Substitutions in a minibinder against a Hyphomicrobiales plasmid stabilization protein

Target sequence: MRAVVFTHHARSDLRRIMRFIARRSRSKALAETFIAAALARCHRMAVRATEVGRPRPDLGPGYRSLPFGRYLIIHCYEPDRLVIVRILSAYLNADPNAIRAADDDPDDA

Starting binder sequence: SEEDKKKLKEFMDHLGLNFEQALEVVEVSLQLYKQMRESGIELSEDRKKQESQFKRYLKILKSQ

Structure prediction before any mutation:
Amino acid sequence: MRAVVFTHHARSDLRRIMRFIARRSRSKALAETFIAAALARCHRMAVRATEVGRPRPDLGPGYRSLPFGRYLIIHCYEPDRLVIVRILSAYLNADPNAIRAADDDPDDA
Amino acid sequence: SEEDKKKLKEFMDHLGLNFEQALEVVEVSLQLYKQMRESGIELSEDRKKQESQFKRYLKILKSQ
Repeated sequence: MRAVVFTHHARSDLRRIMRFIARRSRSKALAETFIAAALARCHRMAVRATEVGRPRPDLGPGYRSLPFGRYLIIHCYEPDRLVIVRILSAYLNADPNAIRAADDDPDDA
Repeated sequence: SEEDKKKLKEFMDHLGLNFEQALEVVEVSLQLYKQMRESGIELSEDRKKQESQFKRYLKILKSQ
């Protein structure tokens, strides 16, 4: 069974998403619930018999993307683990440069 | 009720959730709150409000 591993950038993405939802909804509980649901989805992805998400060879070998709400879970399956690489706004249209350049910058569009 | 259906739609639009994803978020939240209660953890007032609202959403989502 694959363990779920979050990259440093994916952890930063999750914190940014939590803050954004909490501010916009004025509800910390809603933000926490959305993050919990996203984490639960990642764990479900890791235990499935098949690899899920759209293949994204444009992002790199083995990369896949899976939509979850307004966000896109960028991930890669490895033999012993599922690596969550980034969790980005779906409107960002995750391209290789956007994943590397825009992911830590709150002023990207 | 119609008010609850409107609030559900607003919740889904706010987070960009389709029906299946909304059901998933609601079920995860309610299971989390159930586990907290079973472990003896008191829910904050904010979480109690969300729990009650999500129970109403669940009924609507499952009635589809």

The site on the plasmid stabilization protein is mostly helical. It combines nonpolar side chains (Ile21, Leu30, Phe34, Ala36, Ala37) with a positive patch (Arg41, Arg44), beside a strand and loop carrying Phe68, Gly69 and Arg70. The starting binder has three helices: the first lies against target Ile21 and Leu30, the second runs past Phe68 and the positive patch, and the third meets Ala29, Glu32 and Thr33. Nothing here is measured; every structure and outcome is a computed prediction. All substitutions are in the binder, and each mutant is made from the best design so far.

1. Predicted binding by the Gln21→Asn, Glu24→Tyr mutant falls far below that of the starting design. Both positions are in helix 2. The shorter Asn21 loses the hydrogen bond to the target's Gly69 backbone and only grazes Phe68. Tyr24 lies against target Ala37, Ala40 and the arginines, but gives up the salt bridges to Arg41 and Arg44. Either loss could matter.

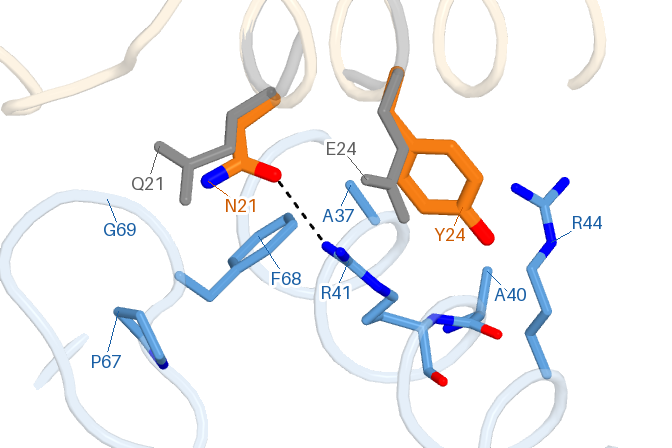
Gln21→Asn and Glu24→Tyr by target Arg41, Arg44, Phe68 and Gly69, with old side chains gray, new ones orange and target residues blue. Only one of the repeated predictions is pictured each time, with dashes for its possible hydrogen bonds; the description keeps to bonds found in a majority of the models.

2. Glu24→Tyr with Tyr33→Thr leaves predicted affinity about unchanged. Tyr24 again trades salt bridges for packing, while binder Glu20 picks up target Arg41. Binder position 33, in helix 2, goes from marginal contact to none that persists. Tyr24 can thus be tolerated, which casts suspicion on Asn21 in mutant 1. Neither substitution is kept.

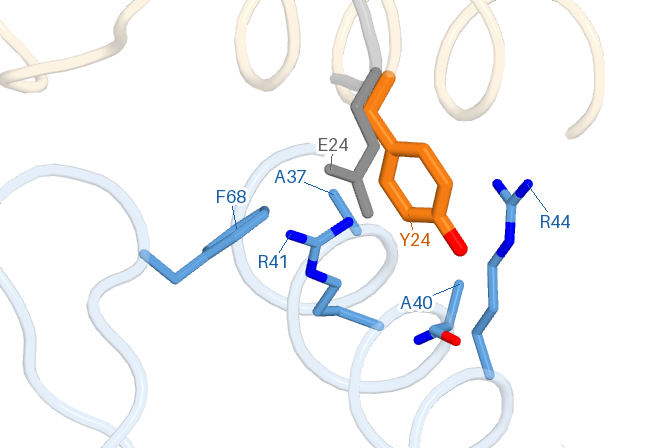
Glu24→Tyr near target Ala40, Arg41, Arg44 and Phe68.

3. With His14→Phe and Gln21→Glu, the binder is predicted to bind more readily. His14, in helix 1, rested on target Arg24 and Ser25; Phe14 also reaches Ile21 and Leu30, nonpolar partners suited to its ring, and its backbone hydrogen-bonds to Arg70. Glu21 keeps glutamine's contacts with target Phe68 and Gly69. The added packing is a plausible cause, though the pair is not separated. Both carry forward.

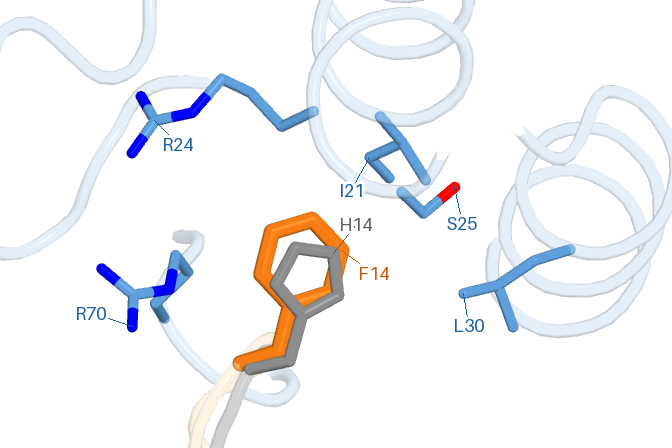
His14→Phe among target Ile21, Arg24, Ser25, Leu30 and Arg70.

4. The model suggests that Leu15→Arg with Leu17→Phe leaves affinity far lower, and it finds no reliable binding mode. Leu15, in helix 1, had packed against target Ile21 and Phe34 and bonded backbone to backbone with Arg70. A charge probably suits that nonpolar spot poorly, though the bulkier ring at loop position 17, near target Phe34 and Gly69, may contribute.

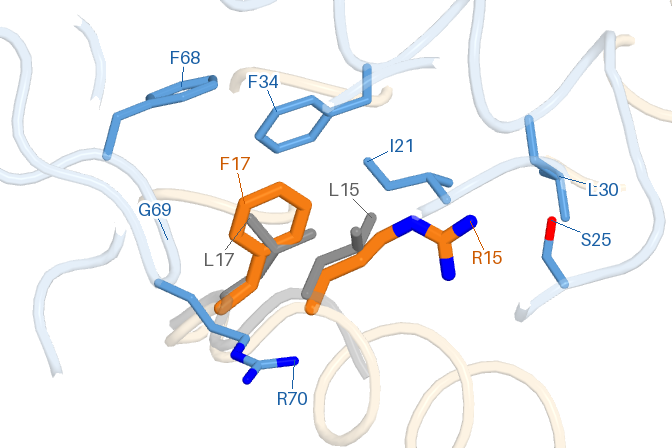
Leu15→Arg and Leu17→Phe near target Ile21, Phe34, Gly69 and Arg70.

5. The predicted outcome of Gly16→Ala with Glu21→Leu is a large loss, again without a dependable placement. Gly16 sits in the loop skirting target Gly69 and Arg70, and may allow a turn that alanine resists. Leucine's side chain also cannot make Glu21's hydrogen bond to the target backbone.

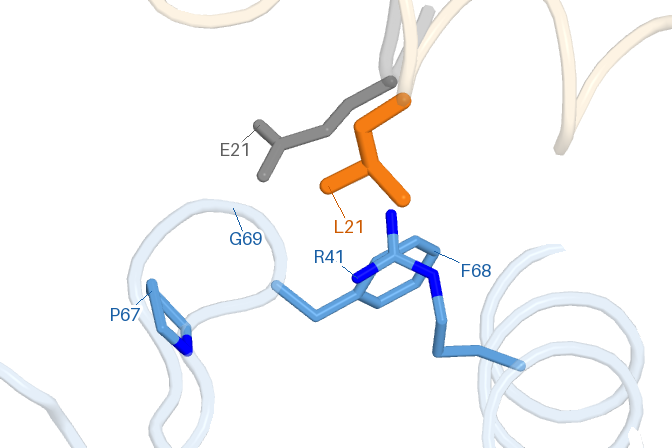
Glu21→Leu, laid onto the earlier pose, near target Arg41, Phe68 and Gly69.

6. Computed binding by the Asp13→Gln, Gln50→Tyr mutant resembles that of the best design so far. Position 13, in helix 1, holds target Arg70 through its backbone, which glutamine does equally well. In helix 3, Tyr50 stays on target Leu30 and exchanges Ala29 for Ser27, apparently an even trade. Neither is kept.

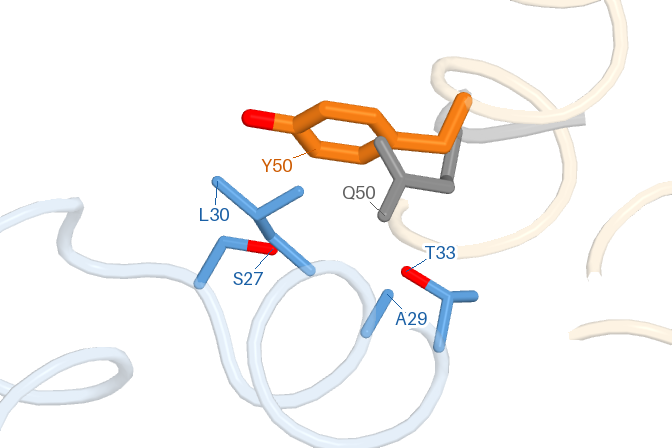
Gln50→Tyr beside target Ser27, Ala29, Leu30 and Thr33.

7. Phe11→Tyr with Glu21→Asp keeps predicted affinity roughly level. Tyr11, in helix 1, covers target Leu30 as phenylalanine did. Asp21 lets go of target Phe68 and Gly69 but forms a salt bridge with Arg41, which may offset both that loss and some reduced packing by binder Phe14 and Glu24. The best design so far stands.

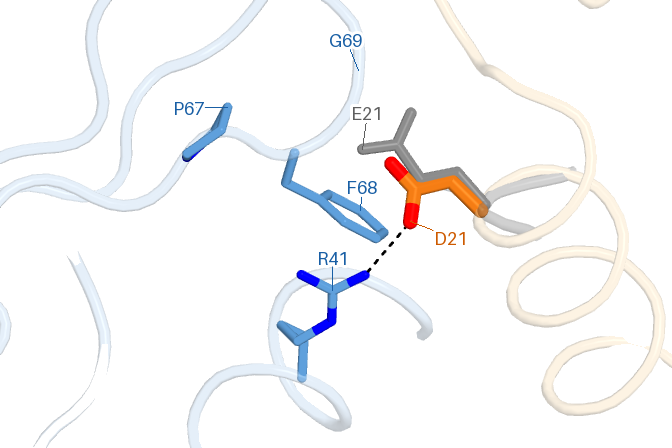
Glu21→Asp near target Arg41, Phe68 and Gly69.

8. Given Phe14→Glu and Glu21→His, the binder is expected to bind less readily. Glu14 keeps the backbone bond to target Arg70 but loses all the ring's packing, and binder Leu15 comes off target Phe34. His21 preserves the contacts with target Phe68 and Gly69, so position 14 is the likelier cause.

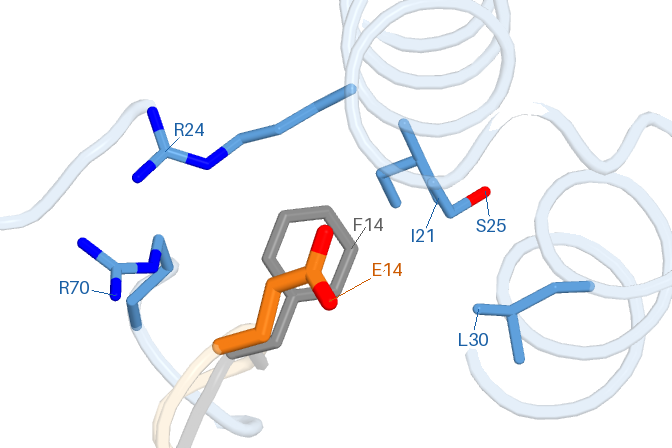
Phe14→Glu facing target Ile21, Arg24, Ser25 and Leu30.

9. The model suggests that Arg47→Gln with Glu51→Asp, both in helix 3, leaves affinity higher than before. Gln47 gives up a salt bridge to target Glu32, and position 51 has no lasting contact either way. Binder Gln50 gains a hydrogen bond to the target's Leu30 backbone, but some packing disappears elsewhere, so the contacts do not clearly explain the gain. Both substitutions carry forward.

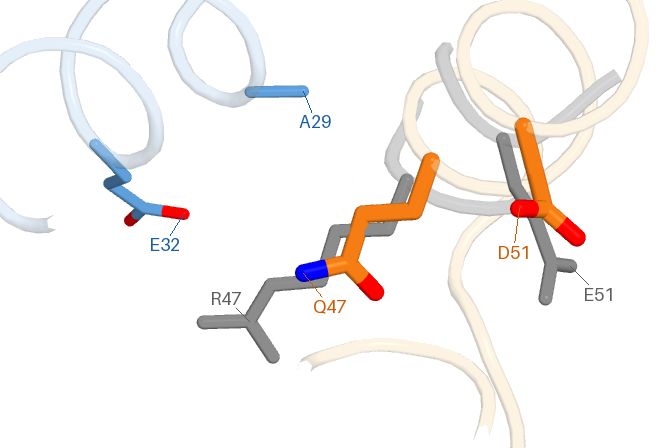
Arg47→Gln and Glu51→Asp with target Ala29 and Glu32.

10. For Leu15→Glu with Leu17→Pro, the computed result is a large loss, with no trustworthy complex. A negative charge seems no more welcome against target Ile21 and Phe34 than a positive one, although proline could also distort the binder's loop.

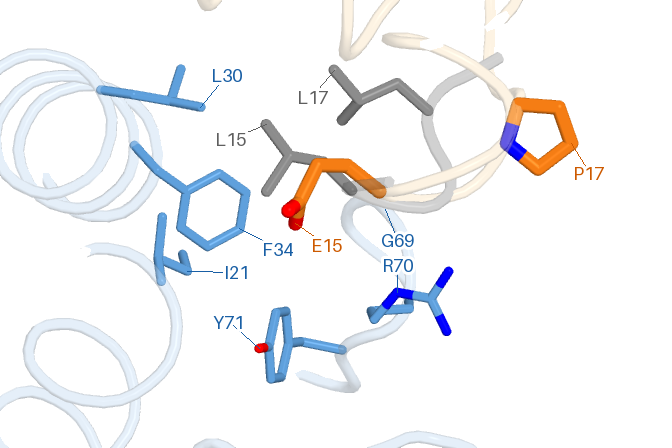
Leu15→Glu and Leu17→Pro, laid onto the earlier pose, near target Ile21, Phe34 and Arg70.

11. Predicted binding by the Phe14→Val, Leu15→Lys mutant trails the best design so far by a wide margin, and its position on the target is uncertain. Valine has less reach than the ring, and lysine puts a charge where leucine packed. Together they probably strip much of the cover from target Ile21, Leu30 and Phe34.

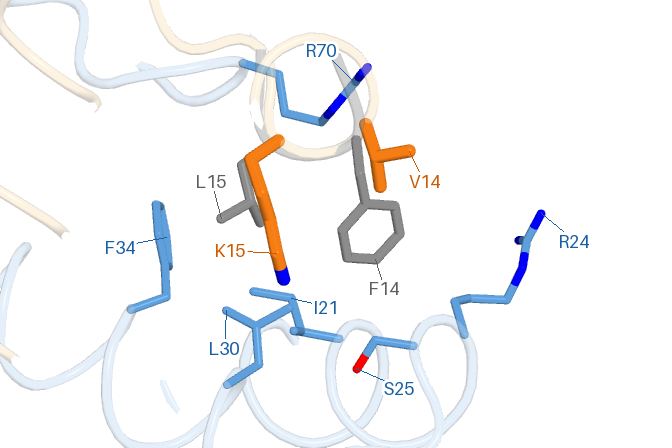
Phe14→Val and Leu15→Lys, laid onto the earlier pose, by target Ile21, Leu30 and Phe34.

12. Glu21→Gln with Asp46→Glu makes little difference to predicted affinity. Gln21 still bonds to the target's Gly69 backbone. In helix 3, Glu46 retains aspartate's hydrogen bonds to target Ser27 and the backbone of Lys28 and Ala29. The tolerated return to glutamine hints that Phe14 mattered more in mutant 3. Neither substitution is kept.

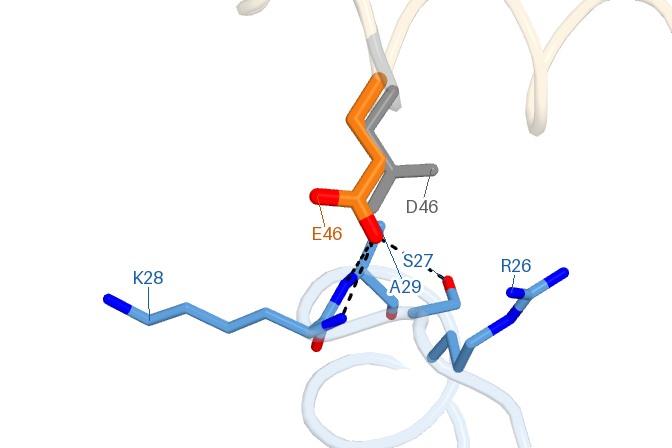
Asp46→Glu against target Ser27, Lys28 and Ala29.

13. Carrying Glu24→Lys and Tyr33→Glu, the binder is predicted to bind far less readily. Lys24 loses the salt bridges to target Arg41 and Arg44 and sets a positive charge near Arg44. Since neutral tyrosine was tolerated here, repulsion is a reasonable inference. Binder Glu33 loses only marginal contacts, though it could affect the fold.

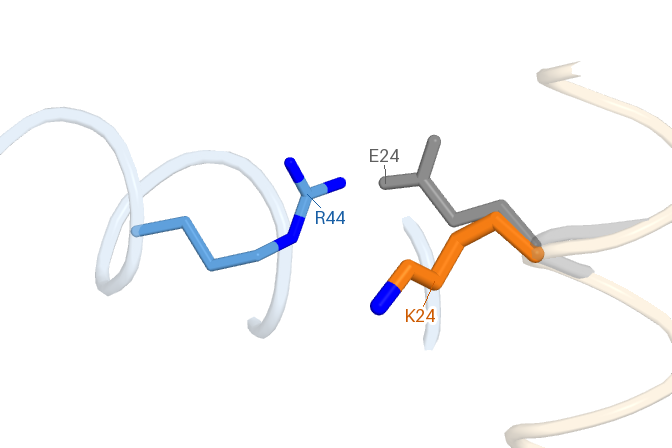
Glu24→Lys beside target Arg44, with the old binder laid onto the new pose.

14. The model puts affinity lower after Gly16→Thr with Phe54→Asn. Thr16 adds packing on target Arg70 and a hydrogen bond to Tyr91, but may strain the loop. Asn54, in helix 3, loses the ring's light touch on target Leu30 and Thr33, and binder Gln50 loses its hydrogen bonds to those residues. Either substitution could be responsible.

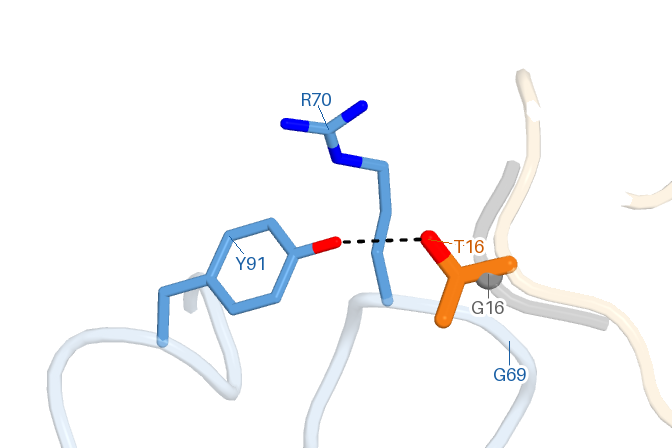
Gly16→Thr near target Gly69, Arg70 and Tyr91.

15. The predicted effect of Phe11→Tyr with Leu17→Thr is a large loss. Tyr11 still rests on target Leu30 and was tolerated in mutant 7, which points toward Thr17. That residue loses only a faint contact with target Phe34, too little to explain the drop; leucine may instead support the binder's own loop or core.

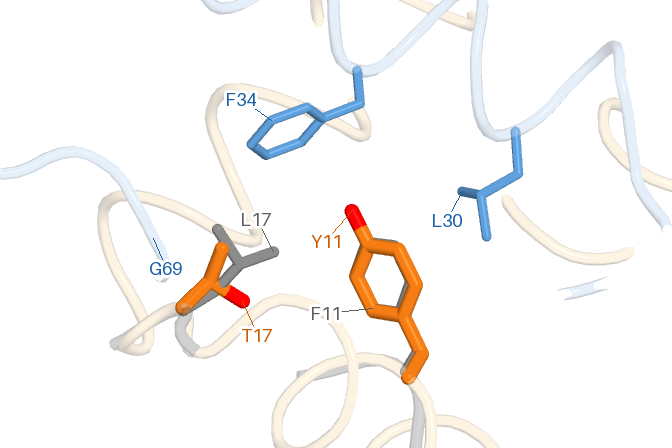
Phe11→Tyr and Leu17→Thr near target Leu30, Phe34 and Gly69.

16. Modelled binding by the Phe14→Gly, Val28→Ala mutant trails that of the best design so far. Gly14 makes backbone hydrogen bonds to target Arg24 and Arg70 but has no side chain to pack. Ala28, in helix 2, no longer reaches target Ala36 and Ala37. Lost nonpolar contact at either position could account for the decline.

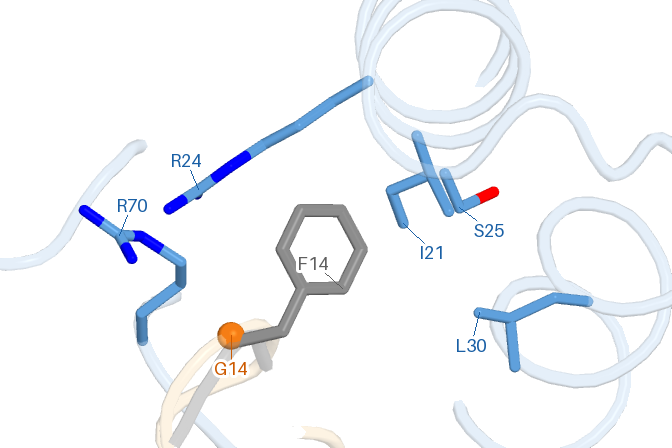
Phe14→Gly facing target Ile21, Arg24, Leu30 and Arg70.

17. Ser29→Pro with Tyr33→His sharply lowers predicted affinity. Binder Pro29 still touches target Thr33, while binder His33 makes no lasting contact. Farther away, binder Asp46 loses its hold on target Ser27 and Ala29. Proline lacks the backbone NH a helix needs, so it may bend helix 2 and displace helix 3.

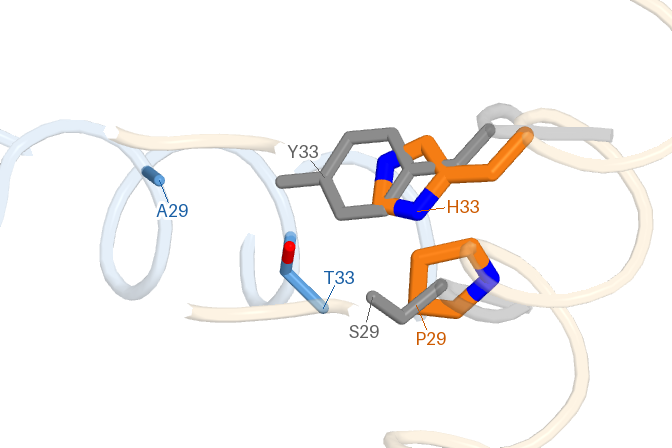
Ser29→Pro and Tyr33→His near target Ala29 and Thr33.

18. With Val25→Thr and Gln47→Trp, the binder is expected to bind much less readily. Thr25, in helix 2, still packs against target Ala37, and Trp47 adds packing on Ala29 and a hydrogen bond to Glu32. These contacts do not explain the loss, although burying threonine's hydroxyl could be costly.

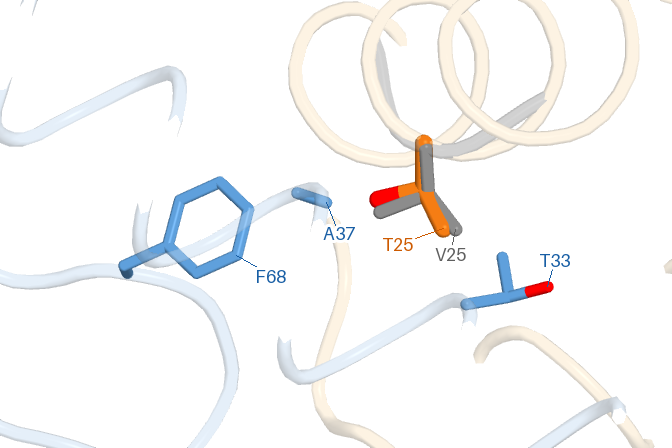
Val25→Thr near target Thr33, Ala37 and Phe68.

19. The model suggests that Gly16→Glu with Glu21→Trp leaves affinity far lower. Glu16 lies against target Arg70, and Trp21 spreads over Pro67, Phe68 and Gly69 but loses the hydrogen bond to Gly69. The added packing apparently cannot make up for that bond, the loop's glycine, or both.

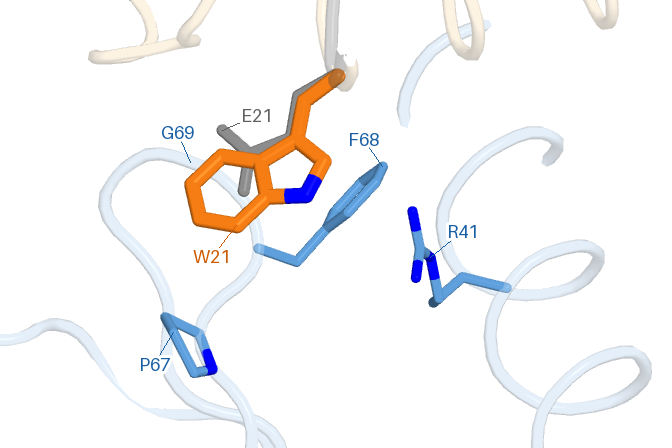
Glu21→Trp by target Pro67, Phe68 and Gly69.

The best design overall is mutant 9, which carries His14→Phe, Gln21→Glu, Arg47→Gln and Glu51→Asp. It is predicted to bind far better than the starting design, with a confidently modelled interface.

Final binder sequence: SEEDKKKLKEFMDFLGLNFEEALEVVEVSLQLYKQMRESGIELSEDQKKQDSQFKRYLKILKSQ

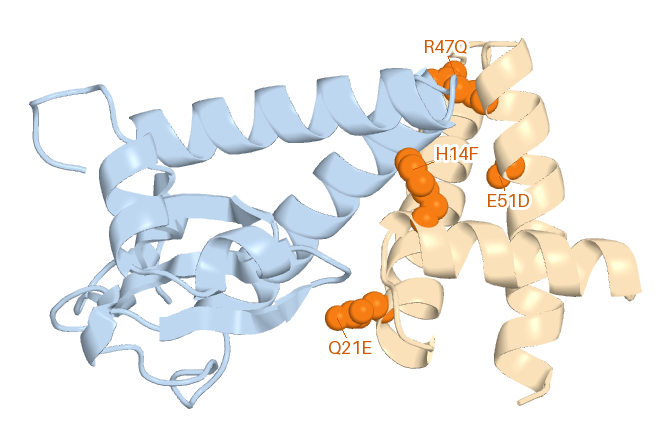
The final complex, with the target pale blue, the binder pale orange and substituted side chains as orange spheres.

The predictions favor nonpolar cover for target Ile21, Leu30 and Phe34: phenylalanine at binder position 14, leucine at 15 and an aromatic ring at 11, with the binder's backbone bonded to target Arg70. Glycine at 16 and leucine at 17 appear worth preserving in the adjoining loop.

In binder helix 2, they favor glutamate or glutamine at 21 to reach the target's Gly69 backbone, with aspartate tolerated when it pairs with Arg41. Glutamate at 24 complements target Arg41 and Arg44, though tyrosine can serve, and valines at 25 and 28 cover target Ala37 and Ala36. In helix 3, they favor an acidic residue at 46 and glutamine at 50 for hydrogen bonds along target Ser27 to Thr33, with tyrosine tolerated at 50. The Gln47 and Asp51 pair is preferred, for unclear reasons.

The predictions argue against charge at binder position 15, a positive residue at 24, loss of the ring at 14 and proline within helix 2. Because every mutant pairs substitutions, these preferences for individual positions remain inferences.